Biochemist: The target is a Fur family transcriptional regulator: MATLKYSRQRERIREYVRSCKEHPTADNVYGVMKEEFPNISLGTVYRNLSLLVELGEITKISIDNGPDRFDCNTKPHSHFICIHCHCIQDIEIPEIDCVVEKASEDINGKISAHRTTLYGICKQCLEEEKKKKLLDNFYQVC

The starting binder is an antibody Fv: VH: EVQLQQSGAELVKAGASVKLSCPASGLPPYILIIHWVKQRPEQGLEWIGRIIFINGSTKFDPKFQGKATITADTSSNTAYLQLSSLTSEDTAVYYCAREEEFALAYWGQGTTLTVSS VL: DIQMTQSSSSFSVSLGDRVTITCKATEDIHEMVAWYQQKPGSAPRLLISGASNLQTGVPSRFSGSGSGKDYTLSITSLQTEDVATYYCQQSLRDPLTFGGGTKLEIK

The predicted pose of the binder on its target:
């Protein structure tokens, strides 16, 4: 039914994003969808992702220096972003509710939403730096 | 089949507000999205905004922010366009259109709005 | 915002002509373009979506093509009922934007 289409492309995009443990970009989703839908355009993928965000089925993570990422977790939560490899991890900060409550008292209003993003160096990047430093010291004979 | 039966012509004084209606008929879509488009006399088409019925989400062209409000009644599948603080620049035909596959597939007949001084 | 430009505002045409109407976007819109026909006193009619997908009930003499920023609508063997104004529209990002229109006139 052309006028009442349950878009199979949108359903597969939704399923992929919701099953994905990583936070894919539109290009990542496009690459996967082309395997099943060879004629799909990046524009179609982007518009379906945007619609799914507006429907509340997925969320969008905006990154200052990179493409937007998409997340199946629609509940408010915090993110950690590695400044070296740009990996994203979901984190839980229970104490944030207390901070929000105190902020509400100070602004004489009601806070309806918040988002916390932490920046740093992930475990893998830290381990790679340790290995590189150890090798550099090894080659510098005593 | 799918029909968008817009409300009749309106003559309204400058400074007032008007609310135009767009009841949709035919098979309901799984996701109903209605757009509003303005066309001034002998001019092109201007996108005003749209609404997603299931959750009331709206988006507007920035030039219509504060001028236009879009609402929906899900029980009657009717979209509404409210225009405030009317001026002669608001004299136009206003179309509603139903989106399918990211294109405006079904159009209403248009409502002519005339703003008098 | 993405702007859509139709370089010709009108064409003088003869019946049976092949007509090509062009539309240029300010950025790559990844084939997310629609084409509409509007006759005087009537609402627009969707002809083509997704750059090249001909809508049901639209005559096969209409076709669309293009990629990147540049898109075309073609009419082969122009008929009298094809005399109208034609608009392109990008559907990649909000706000949706239309081209200025191209009017076909019989000379």
């Amino acid at each position: 039914m052309a006028t009442l289409k349950y878009s199979r492309q949108r359903e597969r995009i939704r399923e992929y994003v919701r099953s994905c443990k990583e936070h894919p970009t539109a290009d990542n989703v496009y690459g996967v969808m082309k395997e099943e839908f060879p004629n799909i355009s990046l524009g179609t993928v982007y518009r379906n992702l945007s619609l799914l965000v507006e429907l509340g089925e997925i969320t969008k993570i905006s990154i200052d220096n990179g493409p937007d990422r998409f997340d199946c977790n629609t509940k408010p939560h915090s993110h950690f972003i590695c400044i070296h490899c740009h990996c994203i991890q979901d984190i839980e900060i229970p104490e944030i509710d207390c901070v929000v409550e105190k902020a509400s008292e100070d602004i004489n209003g009601k806070i309806s939403a918040h988002r916390t993003t932490l920046y740093g160096i992930c475990k893998q990047c830290l381990e790679e730096e340790k290995k590189k430093k150890l090798l550099d010291n090894f080659y510098q004979v005593c | 089949e799918v029909q968008l039966q817009q409300s009749g012509a309106e003559l309204v004084k400058a400074g007032a507000s008007v609310k135009l209606s767009c009841p949709a008929s035919g098979l309901p879509p799984y996701i109903l999205i209605i757009h509003w488009v303005k066309q001034r006399p002998e001019q092109g088409l201007e996108w005003i905004g749209r609404i997603i019925f299931i959750n009331g989400s709206t988006k507007f062209d920035p030039k219509f922010q504060g001028k236009a409000t879009i609402t929906a009644d899900t029980s009657s599948n009717t979209a509404y366009l409210q225009l405030s603080s009317l001026t002669s620049e608001d004299t136009a035909v206003y179309y509603c259109a139903r989106e399918e596959e990211f294109a405006l597939a079904y159009w209403g007949q248009g409502t002519t709005l005339t703003v008098s001084s | 915002d993405i702007q859509m430009t139709q370089s010709s505002s009108s064409f003088s045409v003869s019946l049976g002509d092949r007509v090509t109407i062009t539309c240029k976007a300010t950025e790559d819109i990844h084939e997310m373009v629609a084409w509409y026909q509007q006759k005087p006193g009537s609402a627009p009619r969707l002809l083509i979506s997704g750059a090249s997908n001909l809508q049901t009930g639209v005559p096969s003499r209409f076709s669309g093509s293009g990629s990147g920023k540049d898109y075309t609508l073609s009419i082969t063997s122009l008929q009298t009922e094809d005399v109208a104004t034609y608009y392109c529209q990008q559907s990649l990002r909000d706000p949706l934007t239309f081209g200025g229109g191209t009017k076909l006139e019989i000379k």

Where do they meet?

Structural biologist: All structures and outcomes here are computed, not measured. Binder residues carry HC or LC for heavy or light chain, numbered sequentially along each. The site is helical. HC Phe102 lies against target Arg47 and Asn48, while LC His30, Met32 and Leu92 gather around target Gly43. Target Glu54 forms a salt bridge with HC Arg50 and, through its backbone, a hydrogen bond with HC Asn55.

Biochemist: Does HC L27W/N55F/E100Y make it a weaker binder?

Structural biologist: Yes, far weaker in the prediction. No reliable pose emerges. Only HC Asn55 had a steady contact, and phenylalanine cannot supply its side-chain hydrogen bond, though any of these replacements could be responsible.

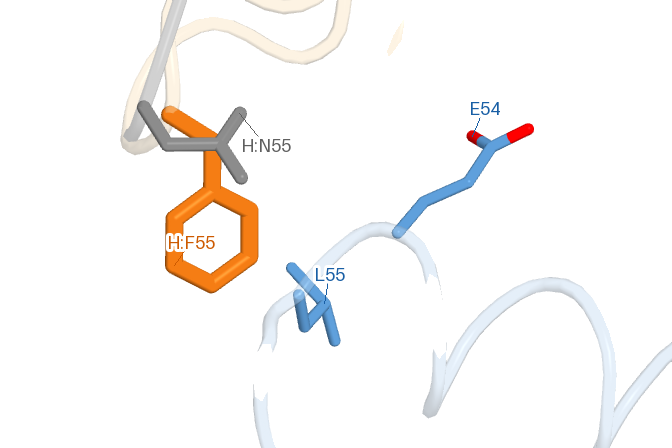
HC N55F laid onto the earlier pose, old side chain gray and new orange, with target Glu54 and Leu55 in blue. Here and below, any dashes link polar atoms that lie close in one sampled model; the text goes by what most predictions agree on, which may be fewer bonds.

Biochemist: True or false: HC L27Y/S57D/F102I strengthens binding.

Structural biologist: False; predicted binding is much weaker. The candidate cannot be placed with confidence. Losing the ring against target Arg47 may hurt, as may putting an aspartate near target Glu54.

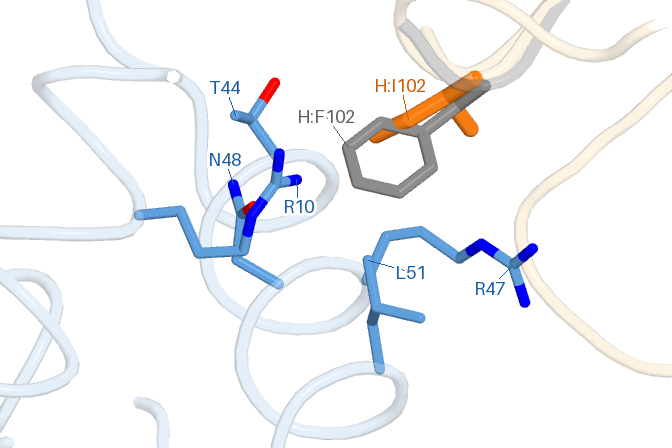
HC F102I laid onto the earlier pose, near target Arg47 and Asn48.

Biochemist: Does HC Y30T/I31M with LC L92A make the association less stable?

Structural biologist: No, modelled stability is about the same, so the starting design stays. HC Thr30 and Met31 engage the target's N-terminal stretch around Lys5, but LC Ala92 gives up packing against target Gly43 and Tyr46. Gains and losses may cancel.

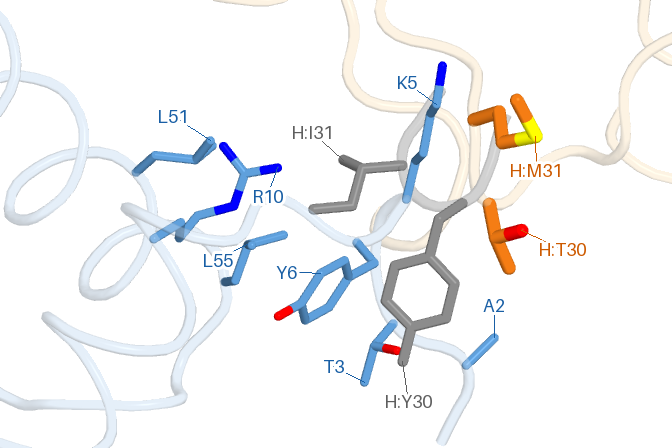
HC Y30T/I31M with target Ala2, Thr3 and Lys5.

Biochemist: Does HC P28T/Y30E compromise binding?

Structural biologist: No, it's a predicted improvement, and becomes the working design. Both old residues grazed target Leu4. HC Thr28 has no steady contact, HC Glu30 brushes target Ser7 and Arg10, and HC Glu101 now rests on target Tyr6. An acid near arginine may help, but neither replacement is tested alone.

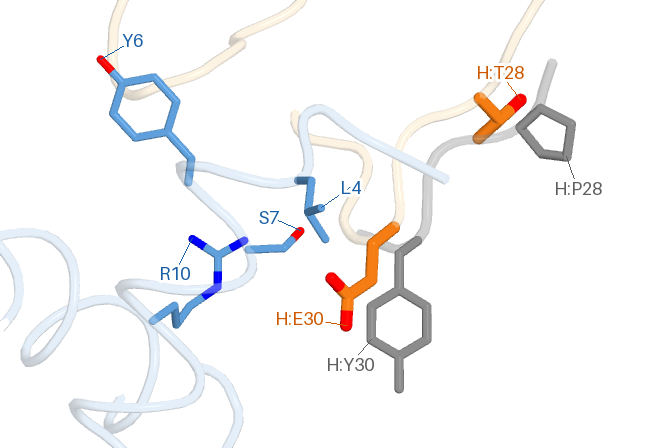
HC P28T/Y30E with target Leu4, Tyr6, Ser7 and Arg10.

Biochemist: Does HC E30D/I52V/E99K gain or lose affinity?

Structural biologist: It loses much of its predicted affinity, and has no dependable pose. Side chains shorten near target Arg10 and Glu54. HC Glu99 had no steady target contact, so reversing its charge might act through the antibody's own structure.

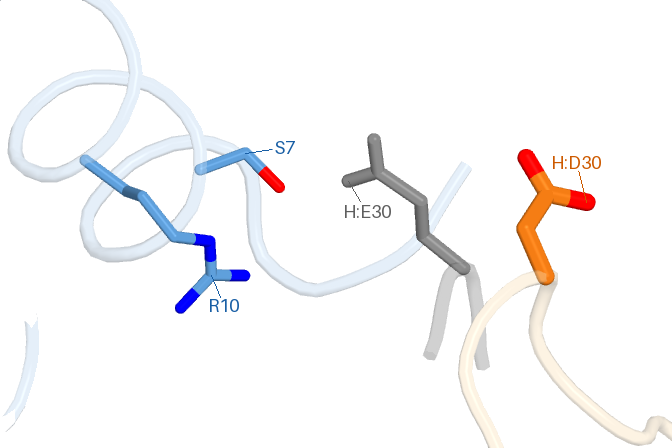
HC E30D laid onto the earlier pose, near target Ser7 and Arg10.

Biochemist: Might HC E101P/F102Q make a weaker binder?

Structural biologist: Yes, it is predicted to be weaker. HC Pro101 stays against target Tyr6, and HC Gln102 hydrogen-bonds to target Tyr6 and Thr44. But the pose shifts, and light-chain contacts with target Leu42, Tyr46 and Arg47 are lost. The new bonds apparently don't compensate.

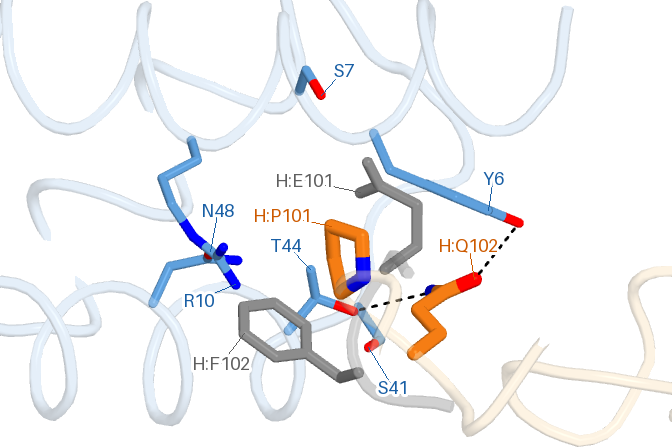
HC E101P/F102Q near target Tyr6 and Thr44, with the old binder laid onto the new pose.

Biochemist: True or false: HC N55Q/E101Y strengthens binding.

Structural biologist: False; computed binding falls sharply, with no trustworthy pose. Glutamine may be too long to keep the hydrogen bond to target Glu54's backbone, or the new tyrosine may crowd target Tyr6.

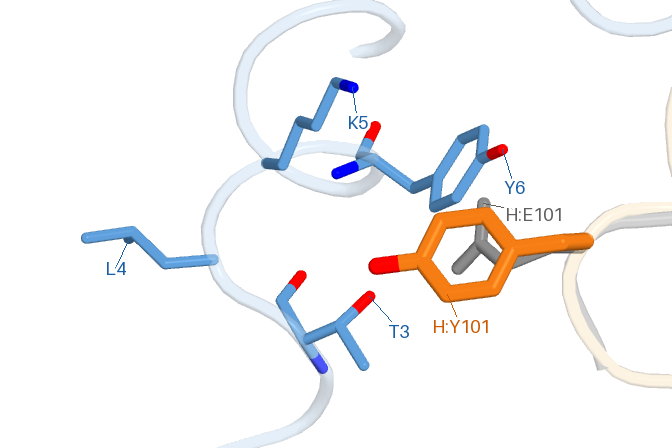
HC E101Y laid onto the earlier pose, beside target Thr3 through Tyr6.

Biochemist: Does HC S57Y with LC R93K destabilize the association?

Structural biologist: No, the modelled association becomes more stable, and both replacements carry forward. HC Tyr57 trades serine's hydrogen bond to target Glu54 for packing against it, while LC Lys93 touches target Tyr46 less than arginine did. The ring's broader surface is a plausible reason.

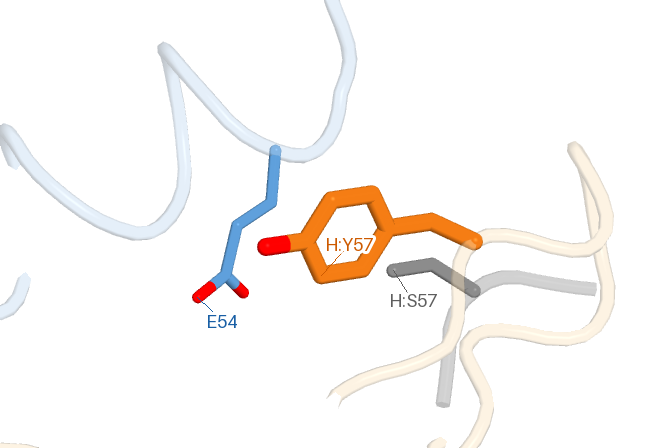
HC S57Y with target Glu54.

Biochemist: Does HC L27F/F102L compromise binding relative to the working design?

Structural biologist: Yes, predicted binding suffers. HC Phe27 loses a faint contact with target Thr3. HC Leu102 reaches target Tyr6 and Arg47 but no longer packs against Asn48, suggesting that a flat ring fits better there.

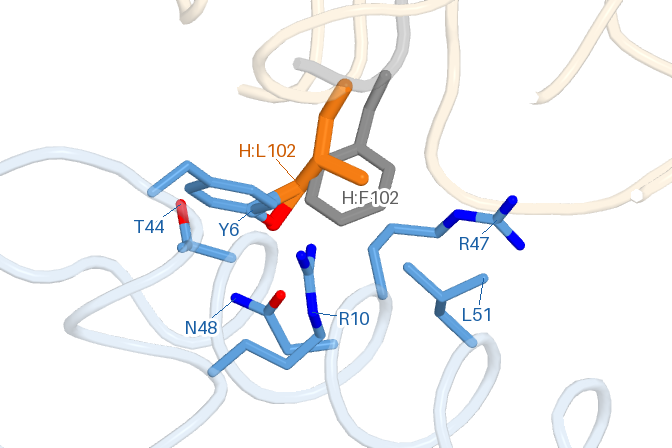
HC F102L with target Tyr6, Arg47 and Asn48.

Biochemist: Does HC I31L/N55L gain or lose affinity?

Structural biologist: It loses heavily in the prediction. HC Leu31 adds packing with target Leu51, while HC Leu55 exchanges the hydrogen bond to target Glu54 for contact with target Leu55. Hydrophobic contact may be a poor substitute for satisfying that backbone.

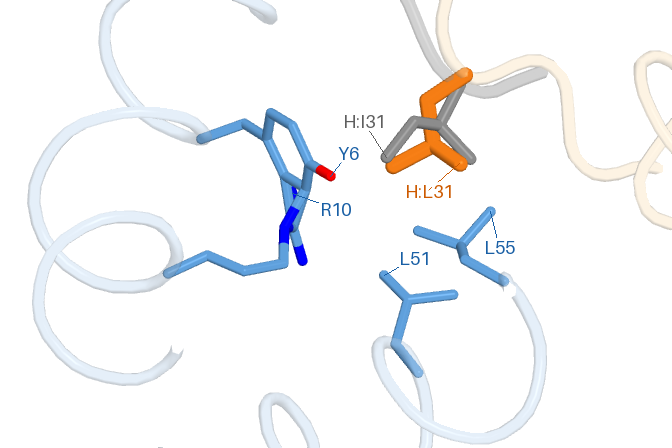
HC I31L with target Leu51 and Leu55.

Biochemist: I wonder whether HC T28N with LC M32H/K93M weakens the binder.

Structural biologist: Yes, it is expected to be far weaker. LC His32 hydrogen-bonds to target Thr44, while the other new residues make no steady contact. The pose shifts, bringing HC Glu101 onto the target's N-terminal loop but costing light-chain packing against target Leu42 and Tyr46, which may matter more.

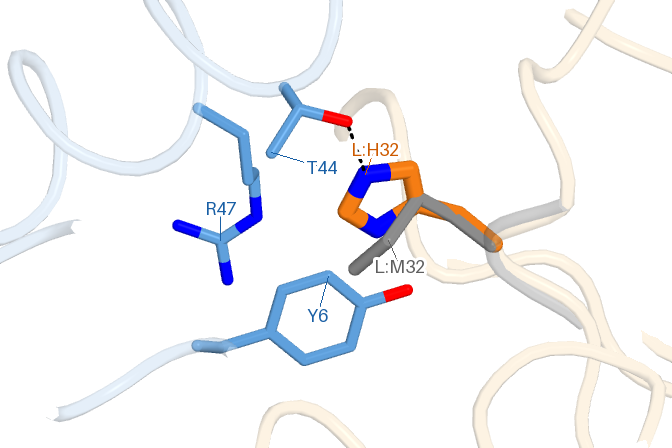
LC M32H near target Tyr6, Thr44 and Arg47, with the old binder laid onto the new pose.

Biochemist: True or false: HC T28E with LC E31D strengthens binding.

Structural biologist: False; predicted binding is essentially unchanged, so neither is kept. Neither new acid holds onto the target. HC Glu30 gains a hydrogen bond to target Ser7 and a salt bridge with Arg10, without evident benefit.

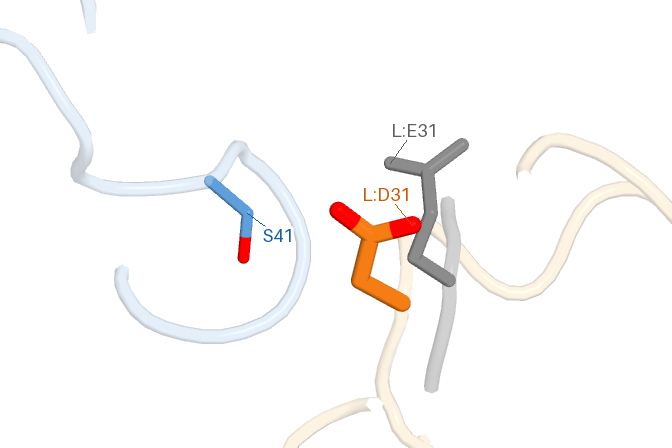
LC E31D with target Ser41.

Biochemist: Does LC H30N/E31K/D94N make the association less stable?

Structural biologist: Yes, far less stable as modelled. LC Asn30 only skims target Leu42, where histidine packed, and LC Lys31 has no steady partner. LC Asn94 removes a like charge near target Glu54, which ought to help, so the contacts hardly explain so large a loss.

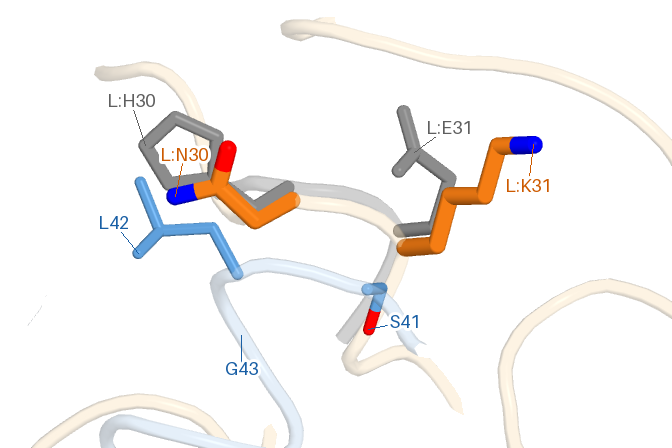
LC H30N/E31K with target Ser41, Leu42 and Gly43.

Biochemist: Does HC P29S/E30Y/I31P compromise binding?

Structural biologist: No, predicted binding improves, making this the working design. HC Ser29 grazes the target's N-terminal loop. HC Tyr30 keeps glutamate's contact with target Leu4 and adds Tyr6, while its backbone bonds to target Lys5 and Arg10. HC Thr28 also pairs with that lysine's backbone, and HC Pro31 covers target Leu51 as well as Leu55. The starting design had this same tyrosine with little contact, so its new neighbours probably reposition it.

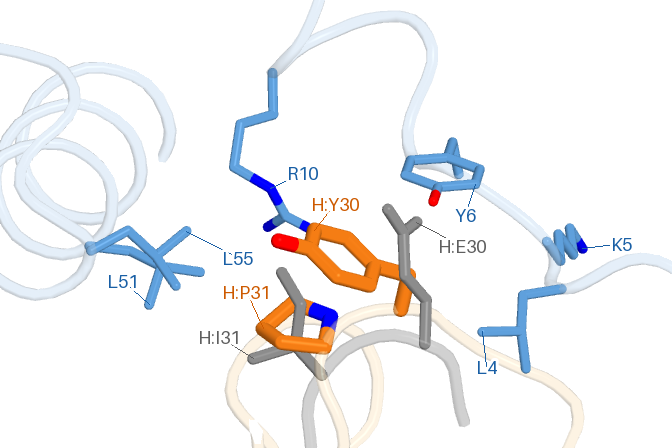
HC E30Y/I31P with target Leu4, Lys5, Tyr6, Leu51 and Leu55.

Biochemist: Does HC Y57H/F102W gain or lose affinity?

Structural biologist: It loses predicted affinity. HC His57 keeps the packing against target Glu54 and adds a hydrogen bond to its backbone. HC Trp102 covers target Arg47, Asn48 and Leu51, as phenylalanine did. These contacts don't explain the loss.

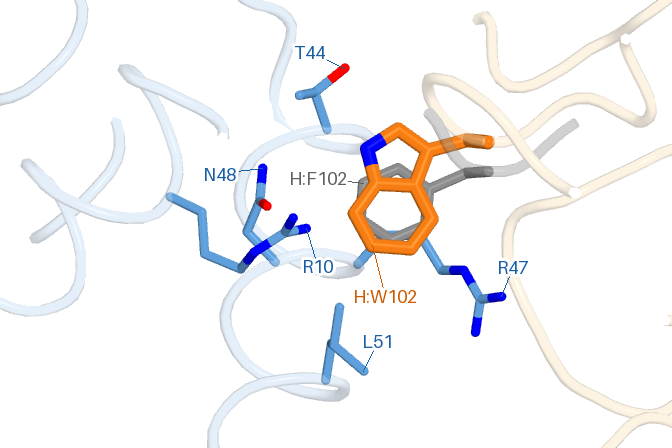
HC F102W with target Arg47, Asn48 and Leu51.

Biochemist: Which candidate is best overall?

Structural biologist: The one carrying HC P28T/P29S/I31P/S57Y and LC R93K, with HC Tyr30 restored. Its interface is confidently modelled, and it is predicted to bind far better than the start: VH: EVQLQQSGAELVKAGASVKLSCPASGLTSYPLIIHWVKQRPEQGLEWIGRIIFINGYTKFDPKFQGKATITADTSSNTAYLQLSSLTSEDTAVYYCAREEEFALAYWGQGTTLTVSS VL: DIQMTQSSSSFSVSLGDRVTITCKATEDIHEMVAWYQQKPGSAPRLLISGASNLQTGVPSRFSGSGSGKDYTLSITSLQTEDVATYYCQQSLKDPLTFGGGTKLEIK

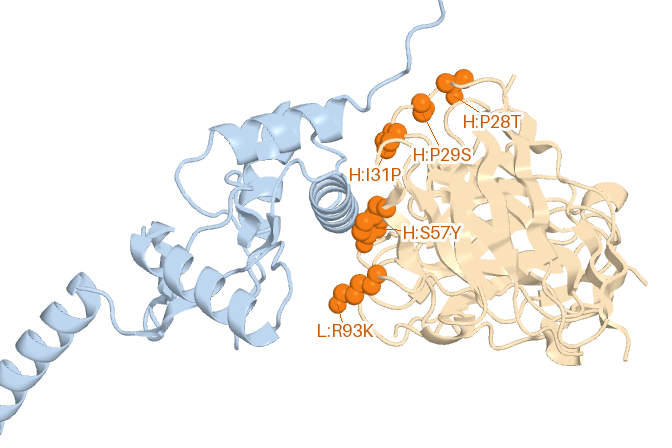
The final complex, target pale blue and binder pale orange, with side chains that differ from the start as orange spheres.

Biochemist: So what does this target want from a binder?

Structural biologist: Replacements come in groups, so individual roles are inferred. The predictions favor phenylalanine at HC 102 against target Arg47, Asn48 and Leu51, and HC Arg50, Asn55 and Tyr57 offering target Glu54 a positive charge, a hydrogen bond and a ring. They also favor HC Thr28 and Tyr30 pairing with the backbone of target Lys5, HC Pro31 against target Leu51 and Leu55, and LC His30, Met32 and Leu92 packing along target Leu42 to Arg47.

They argue against replacing HC Asn55 or Phe102, since every candidate that does so fares worse, and against adding hydrogen bonds at the cost of the light chain's hold on the helix.